Designing a nanobody against a bacterial GyrI-like protein

A tyrosine sits on one of this target's helices, with a second tyrosine a turn away and loops rich in charged residues nearby. The target is a bacterial GyrI-like small molecule binding domain-containing protein, and the binder is a nanobody. Every structure and outcome here is a computed estimate, not a measurement.

Target sequence: MKKVDYRKDFKELYLPKETPVIINVPELPFIYVDGEGDPNKEGFQKDTELLYALSYGARMSYKWPDPPAGWYEYTVFPLEGVWDLVDKGVSHLDKDNLKYRLMIRQPDFLDRTLYEGIAAEVARKKKLQTEKAVFGSFTEGLVCQMLHKGSYDTESRSFGIMEEFCRTNGYERLEKTHREIYLSDPRKTKEEDLKTVLRFRIIKKGI

Starting nanobody: QVQLQESGGGLVQPGGSLRLSCAASGTIDDFDEMGWYRQAPGKERELVASIAGFDYLLYAESVEGRFTISRDNVKNTLYLQMNSLKPEDTAMYYCRDDYHDSWGQGTQVTVSS

Predicted starting complex, target first:
Amino acid sequence: MKKVDYRKDFKELYLPKETPVIINVPELPFIYVDGEGDPNKEGFQKDTELLYALSYGARMSYKWPDPPAGWYEYTVFPLEGVWDLVDKGVSHLDKDNLKYRLMIRQPDFLDRTLYEGIAAEVARKKKLQTEKAVFGSFTEGLVCQMLHKGSYDTESRSFGIMEEFCRTNGYERLEKTHREIYLSDPRKTKEEDLKTVLRFRIIKKGI
Amino acid sequence: QVQLQESGGGLVQPGGSLRLSCAASGTIDDFDEMGWYRQAPGKERELVASIAGFDYLLYAESVEGRFTISRDNVKNTLYLQMNSLKPEDTAMYYCRDDYHDSWGQGTQVTVSS
């Protein structure tokens, strides 16, 4: 059986070009954690660790005494973040004013019963508090997305390109929140080589 | 396509150490999942350790605390430091690059008194 790999099997969602595109994102299952503050600080790192521990728990569930019947081999999906501001009157450049929902997409075989078993096992084996994490589904629907190459401080340039593209094509940005899908580790990658999918929800203007 | 070449296997006494290396023929992205797998005679291939994006490390329970996975992206090399080796660690050890779906040829590790 061929391994499911998001970089090969879901390129439209995860490997866009450095030019904007409009796509429809269907309902997808996630494990997610809500948090606040500077992504360079310990809180974000701990939330990321929790999500990966749970996601790899699902990946390795075939080793259980009673493994899930629908398990298949797959590459763990990339980390995603939905970003907003804690205090809208404070600059987004103040990283302590950020709030986030960190998310990792899950395979179709993961259901609530299996998730609860994974969470219990991860809490026991990894000594992590798993109660912060939630299993649920989200539908983004119609979005504009683009690969952003560079630091997050330069994302305004890419957002500008995306918004102009949307306006020119009869769409408008629905909300100020945005999604980032991380294709590189900012702690280990030169700022100029960072790769992030930027995505925001849109609506078609009236005809 | 990435070609992978393992080295560093050999014969060692129980309690000894070995360091495995896996050289890649191309650039290894810090975000690519890479790992070490092993297959003992009569057993299925099993994950030993992996390193993925944001340095998430996964170890098999049987090796946790004894083995350490790491990578050097300047040298395009994945490592497995194996300490406190046991006879049960005897196997052919394989390197894998998940993104390219590439496997090395393997290096034999034998732990025998």

Numbering runs sequentially along each chain, not by an antibody scheme. Mutations are always in the nanobody, and each design is made from, and compared with, the best so far, called the template.

What happens when F31Y, Y56W and R96N are made together? Phe31 in CDR1 lies against target Leu183 and Ser184, Tyr56 in CDR2 rests on target Tyr52, Ala53 and Tyr56, and Arg96 in CDR3 grazes target Lys3. The design ranks lower. It cannot be placed reliably on the target, and no single mutation can be blamed.

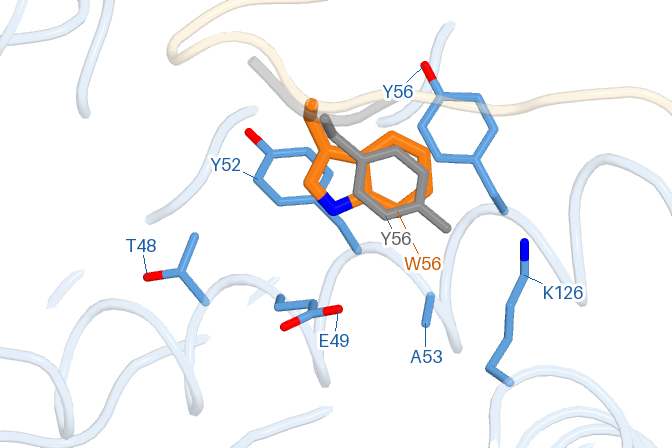
Y56W overlaid on the template's pose near target Tyr52, Ala53 and Tyr56, with the old side chain gray, the new one orange and the target's residues blue. In every panel, a dashed line is a polar contact in that particular model; the text counts only contacts that most of the models share.

How does Y99R fare in CDR3? Tyr99 leans on target Arg7 and makes a backbone hydrogen bond to Lys8. Computed binding goes up, and this becomes the template. Arg99 stays against Arg7 despite their like charges, while the nanobody's Phe31 picks up target Asp185. Arginines can stack, but the contacts do not clearly explain the gain.

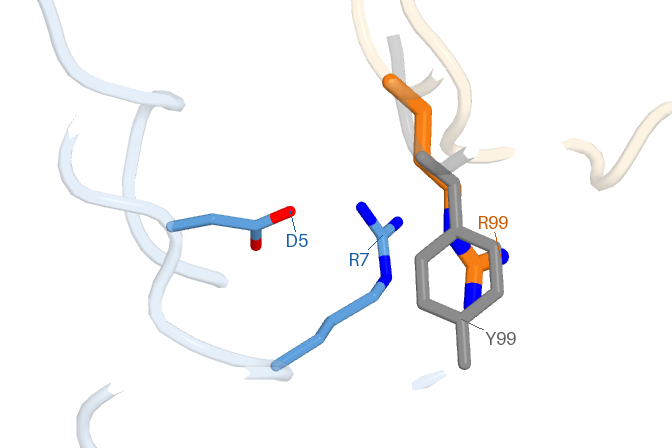
Y99R beside target Asp5 and Arg7.

What does F31M do? Phe31 now touches target Leu183, Ser184 and Asp185. The mutation is predicted to stabilize the complex and is kept. Met31 lies along Ser184 and Asp185, where a flexible chain may follow the loop more comfortably than a rigid ring.

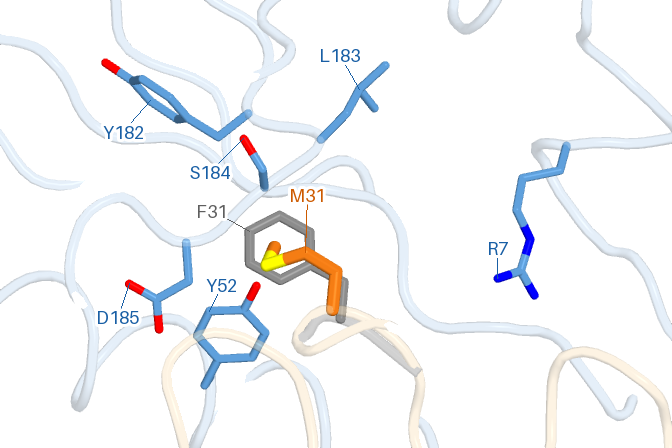
F31M beside target Leu183, Ser184 and Asp185.

And G53P, in CDR2? Gly53 only brushes target Tyr52. This is a predicted gain, so proline joins the template. Pro53 sits against the tyrosine, and framework Leu47 makes contact with target Met60. Proline probably supplies a compact nonpolar surface while stiffening the loop.

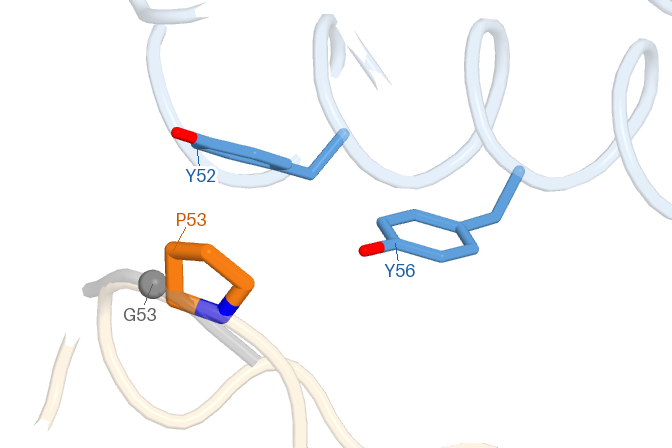
G53P with target Tyr52 and Tyr56.

Next door, what comes of F54K? Phe54 nestles among target Thr48, Tyr52, Leu79, Asp185 and Pro186. Computed binding drops sharply. Lys54 keeps only Tyr52 of these and brings its charge near target Arg187, while the nanobody shifts and Met31 loses its loop contacts. This largely nonpolar pocket seems a poor home for a charge.

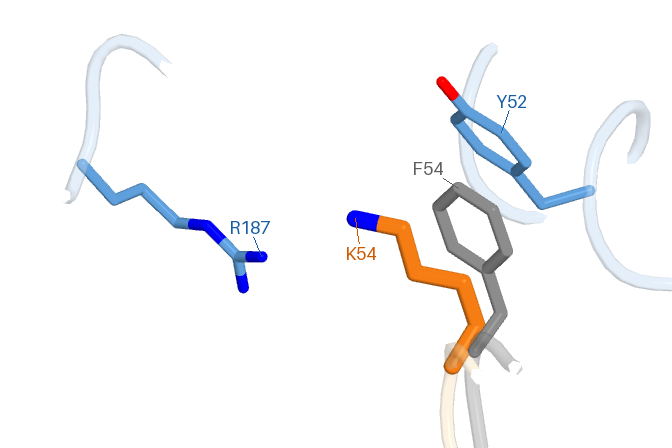
F54K near target Tyr52 and Arg187, with the old binder overlaid on the new pose.

What about R96L? Arg96 forms a salt bridge with target Glu73 but also sits near the positive Lys3. The design ranks about level with the template, which stays. Leu96 makes no lasting contact with the target, so perhaps arginine's attraction and repulsion roughly cancel.

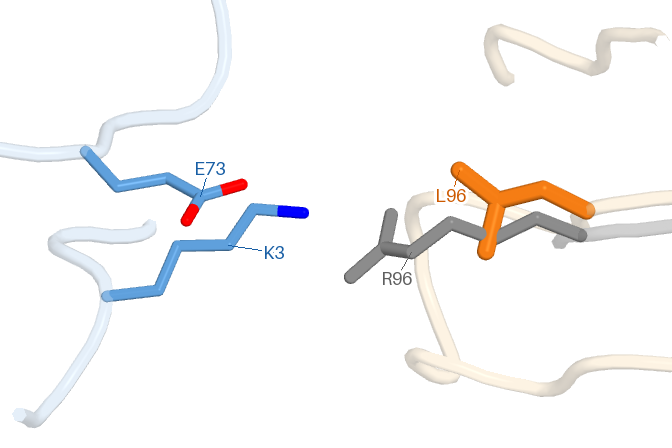
R96L near target Lys3 and Glu73.

How does the complex respond to D55Y? Asp55 in CDR2 forms a salt bridge with target Lys188. The design is predicted to bind more weakly. Tyr55 still lies against the lysine, but that contact apparently cannot replace the pairing of charges.

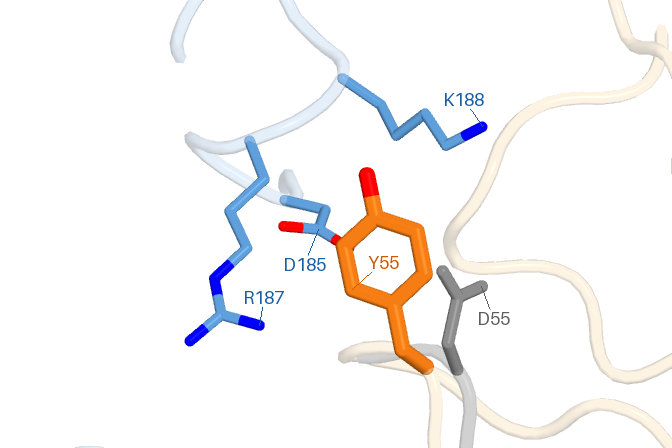
D55Y with target Asp185, Arg187 and Lys188.

What if D32P, P53I and Y56A come together? Asp32 in CDR1 pairs with target Arg7, Pro53 touches target Tyr52, and the nanobody's Tyr56 covers target Tyr52, Ala53 and Tyr56. The result is a large predicted loss. The nanobody shifts: Pro32 has no salt bridge, Ile53 reaches target Leu79, Tyr182 and Asp185, and Ala56 moves to target Thr48 and Glu49. Any of the mutations could contribute.

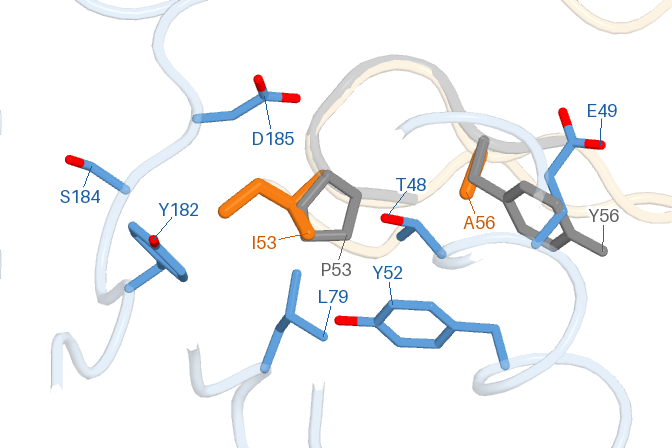
P53I and Y56A near target Glu49, Tyr52 and Leu79, with the old binder overlaid on the new pose.

Where does F54H land? Phe54 spans the pocket from target Thr48, Tyr52 and Leu79 to Asp185 and Pro186. The design ranks lower. His54 keeps the Thr48, Tyr52 and Leu79 side and makes a backbone hydrogen bond to target Arg187, but lets go of Asp185 and Pro186. A smaller, more polar ring probably fills the space less well.

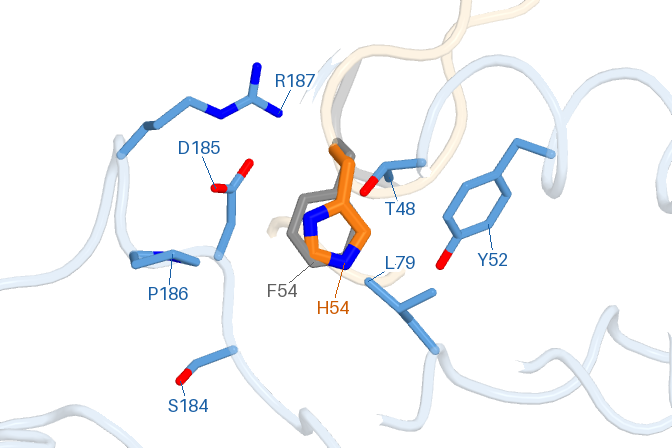
F54H among target Tyr52, Leu79, Pro186 and Arg187.

What is the effect of Y56D? The nanobody's Tyr56 lies on the helix bearing target Tyr52, Ala53 and Tyr56. The mutation is predicted to destabilize the complex severely, and no dependable binding arrangement emerges. A short, charged side chain presumably cannot cover this aromatic surface.

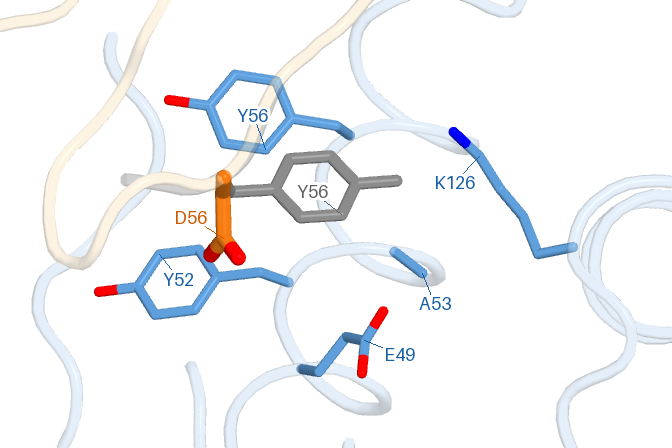
Y56D overlaid on the template's pose beside target Tyr52, Ala53 and Tyr56.

How do E33D, A52G and D101E work as a set? Glu33 in CDR1 touches and hydrogen-bonds to target Tyr56 and forms a salt bridge with Arg59. Ala52 in CDR2 touches the same tyrosine, and Asp101 in CDR3 has no regular partner. Computed binding goes up, and all three enter the template. Asp33 keeps the tyrosine contacts without the salt bridge, Gly52 just skims that ring, and Glu101 reaches target Lys3. Smaller residues may ease the fit around the tyrosine, but the credit cannot be divided.

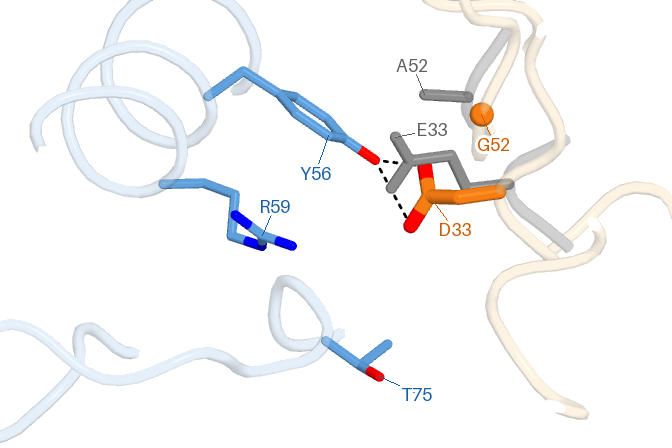
E33D and A52G near target Tyr56 and Arg59.

What does Y56D do in this new background? The nanobody's Tyr56 still rests on target Tyr52, Ala53 and Tyr56. Again the design ranks far lower and cannot be positioned with confidence. The nearby changes do not appear to make up for the missing ring.

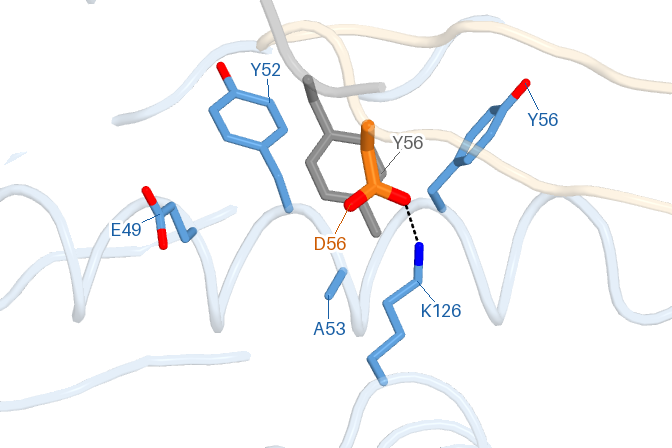
Y56D in the updated template, near target Tyr52, Ala53 and Tyr56.

Where does D33S leave things? Asp33 both touches target Tyr56 and hydrogen-bonds to it. Computed binding is essentially unchanged, and the template stands. Ser33 preserves the hydrogen bond, which suggests that a negative charge is optional here.

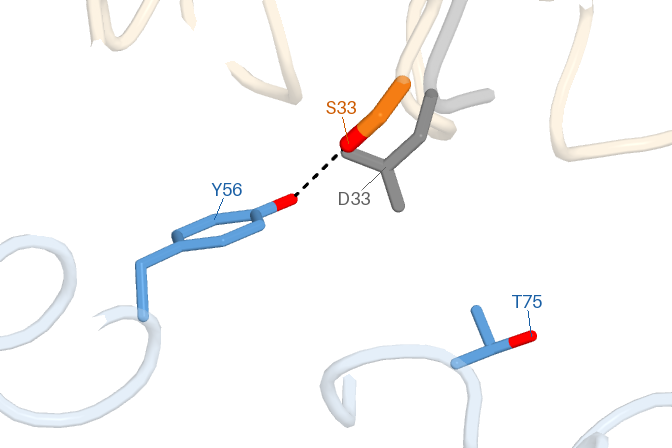
D33S with target Tyr56 and Thr75.

What follows from P53F? Pro53 sits against target Tyr52. The design is predicted to bind much more weakly. Phe53 still meets that tyrosine, but the nanobody shifts and Met31 leaves target Leu183, Ser184 and Asp185. The larger ring may not fit without displacing its surroundings.

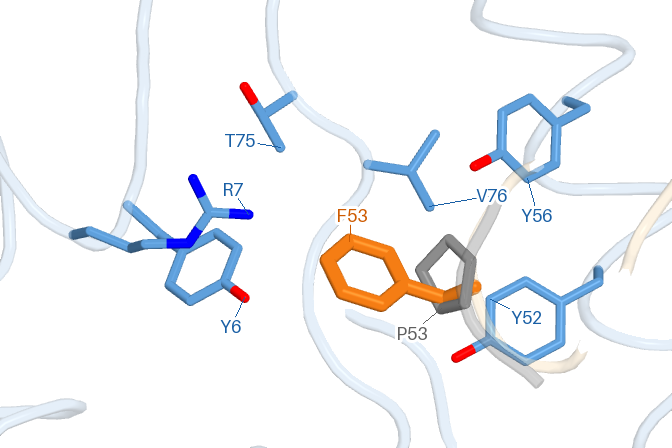
P53F near target Tyr52, Tyr56 and Thr75.

What does D98E bring to CDR3? Asp98 holds target Lys3 through a salt bridge and a backbone hydrogen bond, close to the negative Glu73. It is a predicted loss. Glu98 retains the salt bridge and stays near Glu73, but the hydrogen bond is gone. The shorter side chain probably sets a better spacing.

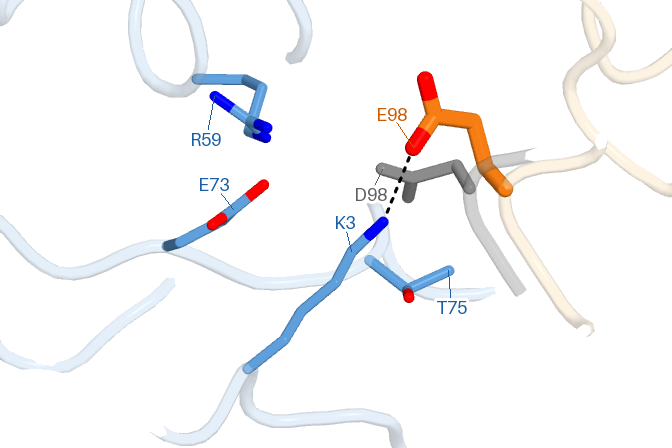
D98E with target Lys3 and Glu73.

How does the charge reversal R99E turn out? Arg99 lies against target Arg7, positive beside positive. Computed binding goes down. Glu99 touches target Thr75 and forms no salt bridge with Arg7. Contact with that arginine, which tyrosine also made, may matter more than simple charge matching.

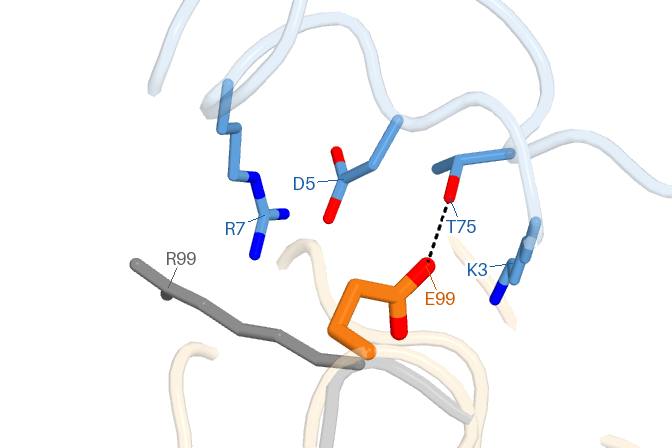
R99E near target Asp5, Arg7 and Thr75.

What about F54R? Phe54 contacts target Tyr52, Leu79, Tyr182, Asp185 and Pro186, with a backbone hydrogen bond to Arg187. The design ranks far lower. Arg54 keeps that bond and some of the contacts but loses Tyr182 and Pro186. As with lysine and histidine, a polar side chain seems ill suited to the pocket.

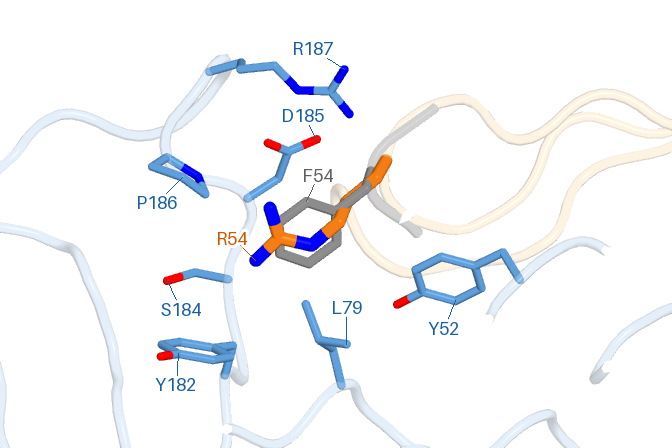
F54R among target Tyr52, Leu79, Tyr182 and Pro186.

The best design overall carries F31M, E33D, A52G, G53P, Y99R and D101E. It ranks far above the starting nanobody, and its predicted interface is confident.

Final nanobody: QVQLQESGGGLVQPGGSLRLSCAASGTIDDMDDMGWYRQAPGKERELVASIGPFDYLLYAESVEGRFTISRDNVKNTLYLQMNSLKPEDTAMYYCRDDRHESWGQGTQVTVSS

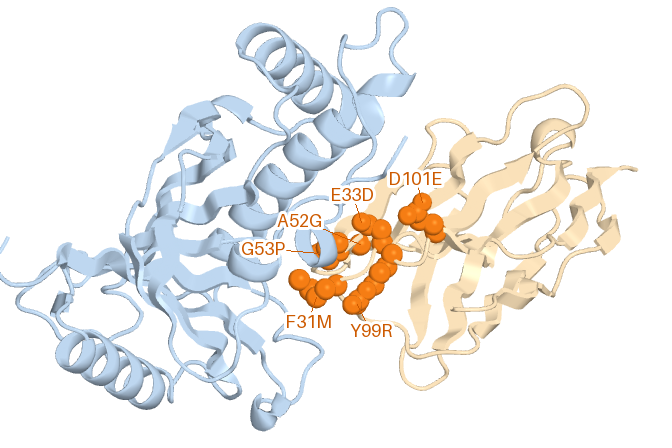
The whole final complex, with the target pale blue, the binder pale orange and side chains that differ from the start as orange spheres.

The predictions favor a nonpolar core in CDR2, built around target Tyr52. The nanobody's Phe54 fills the pocket between that tyrosine, Leu79 and Pro186, its Tyr56 covers the helix, and a compact Pro53 sits alongside. In CDR1, they favor a flexible methionine at 31 along the target loop at Ser184, while a small hydrogen-bonding residue at 33 appears sufficient for target Tyr56.

Around the edge, they favor aspartates at 55 and 98 for target Lys188 and Lys3, and arginine at 99 against target Arg7. The nanobody's Asp32 also pairs with Arg7, though it is never tested alone, and position 96 tolerates leucine. The changes to avoid are polar or positive side chains at 54, aspartate at 56, a bulky ring at 53, tyrosine at 55 and glutamate at 98 or 99.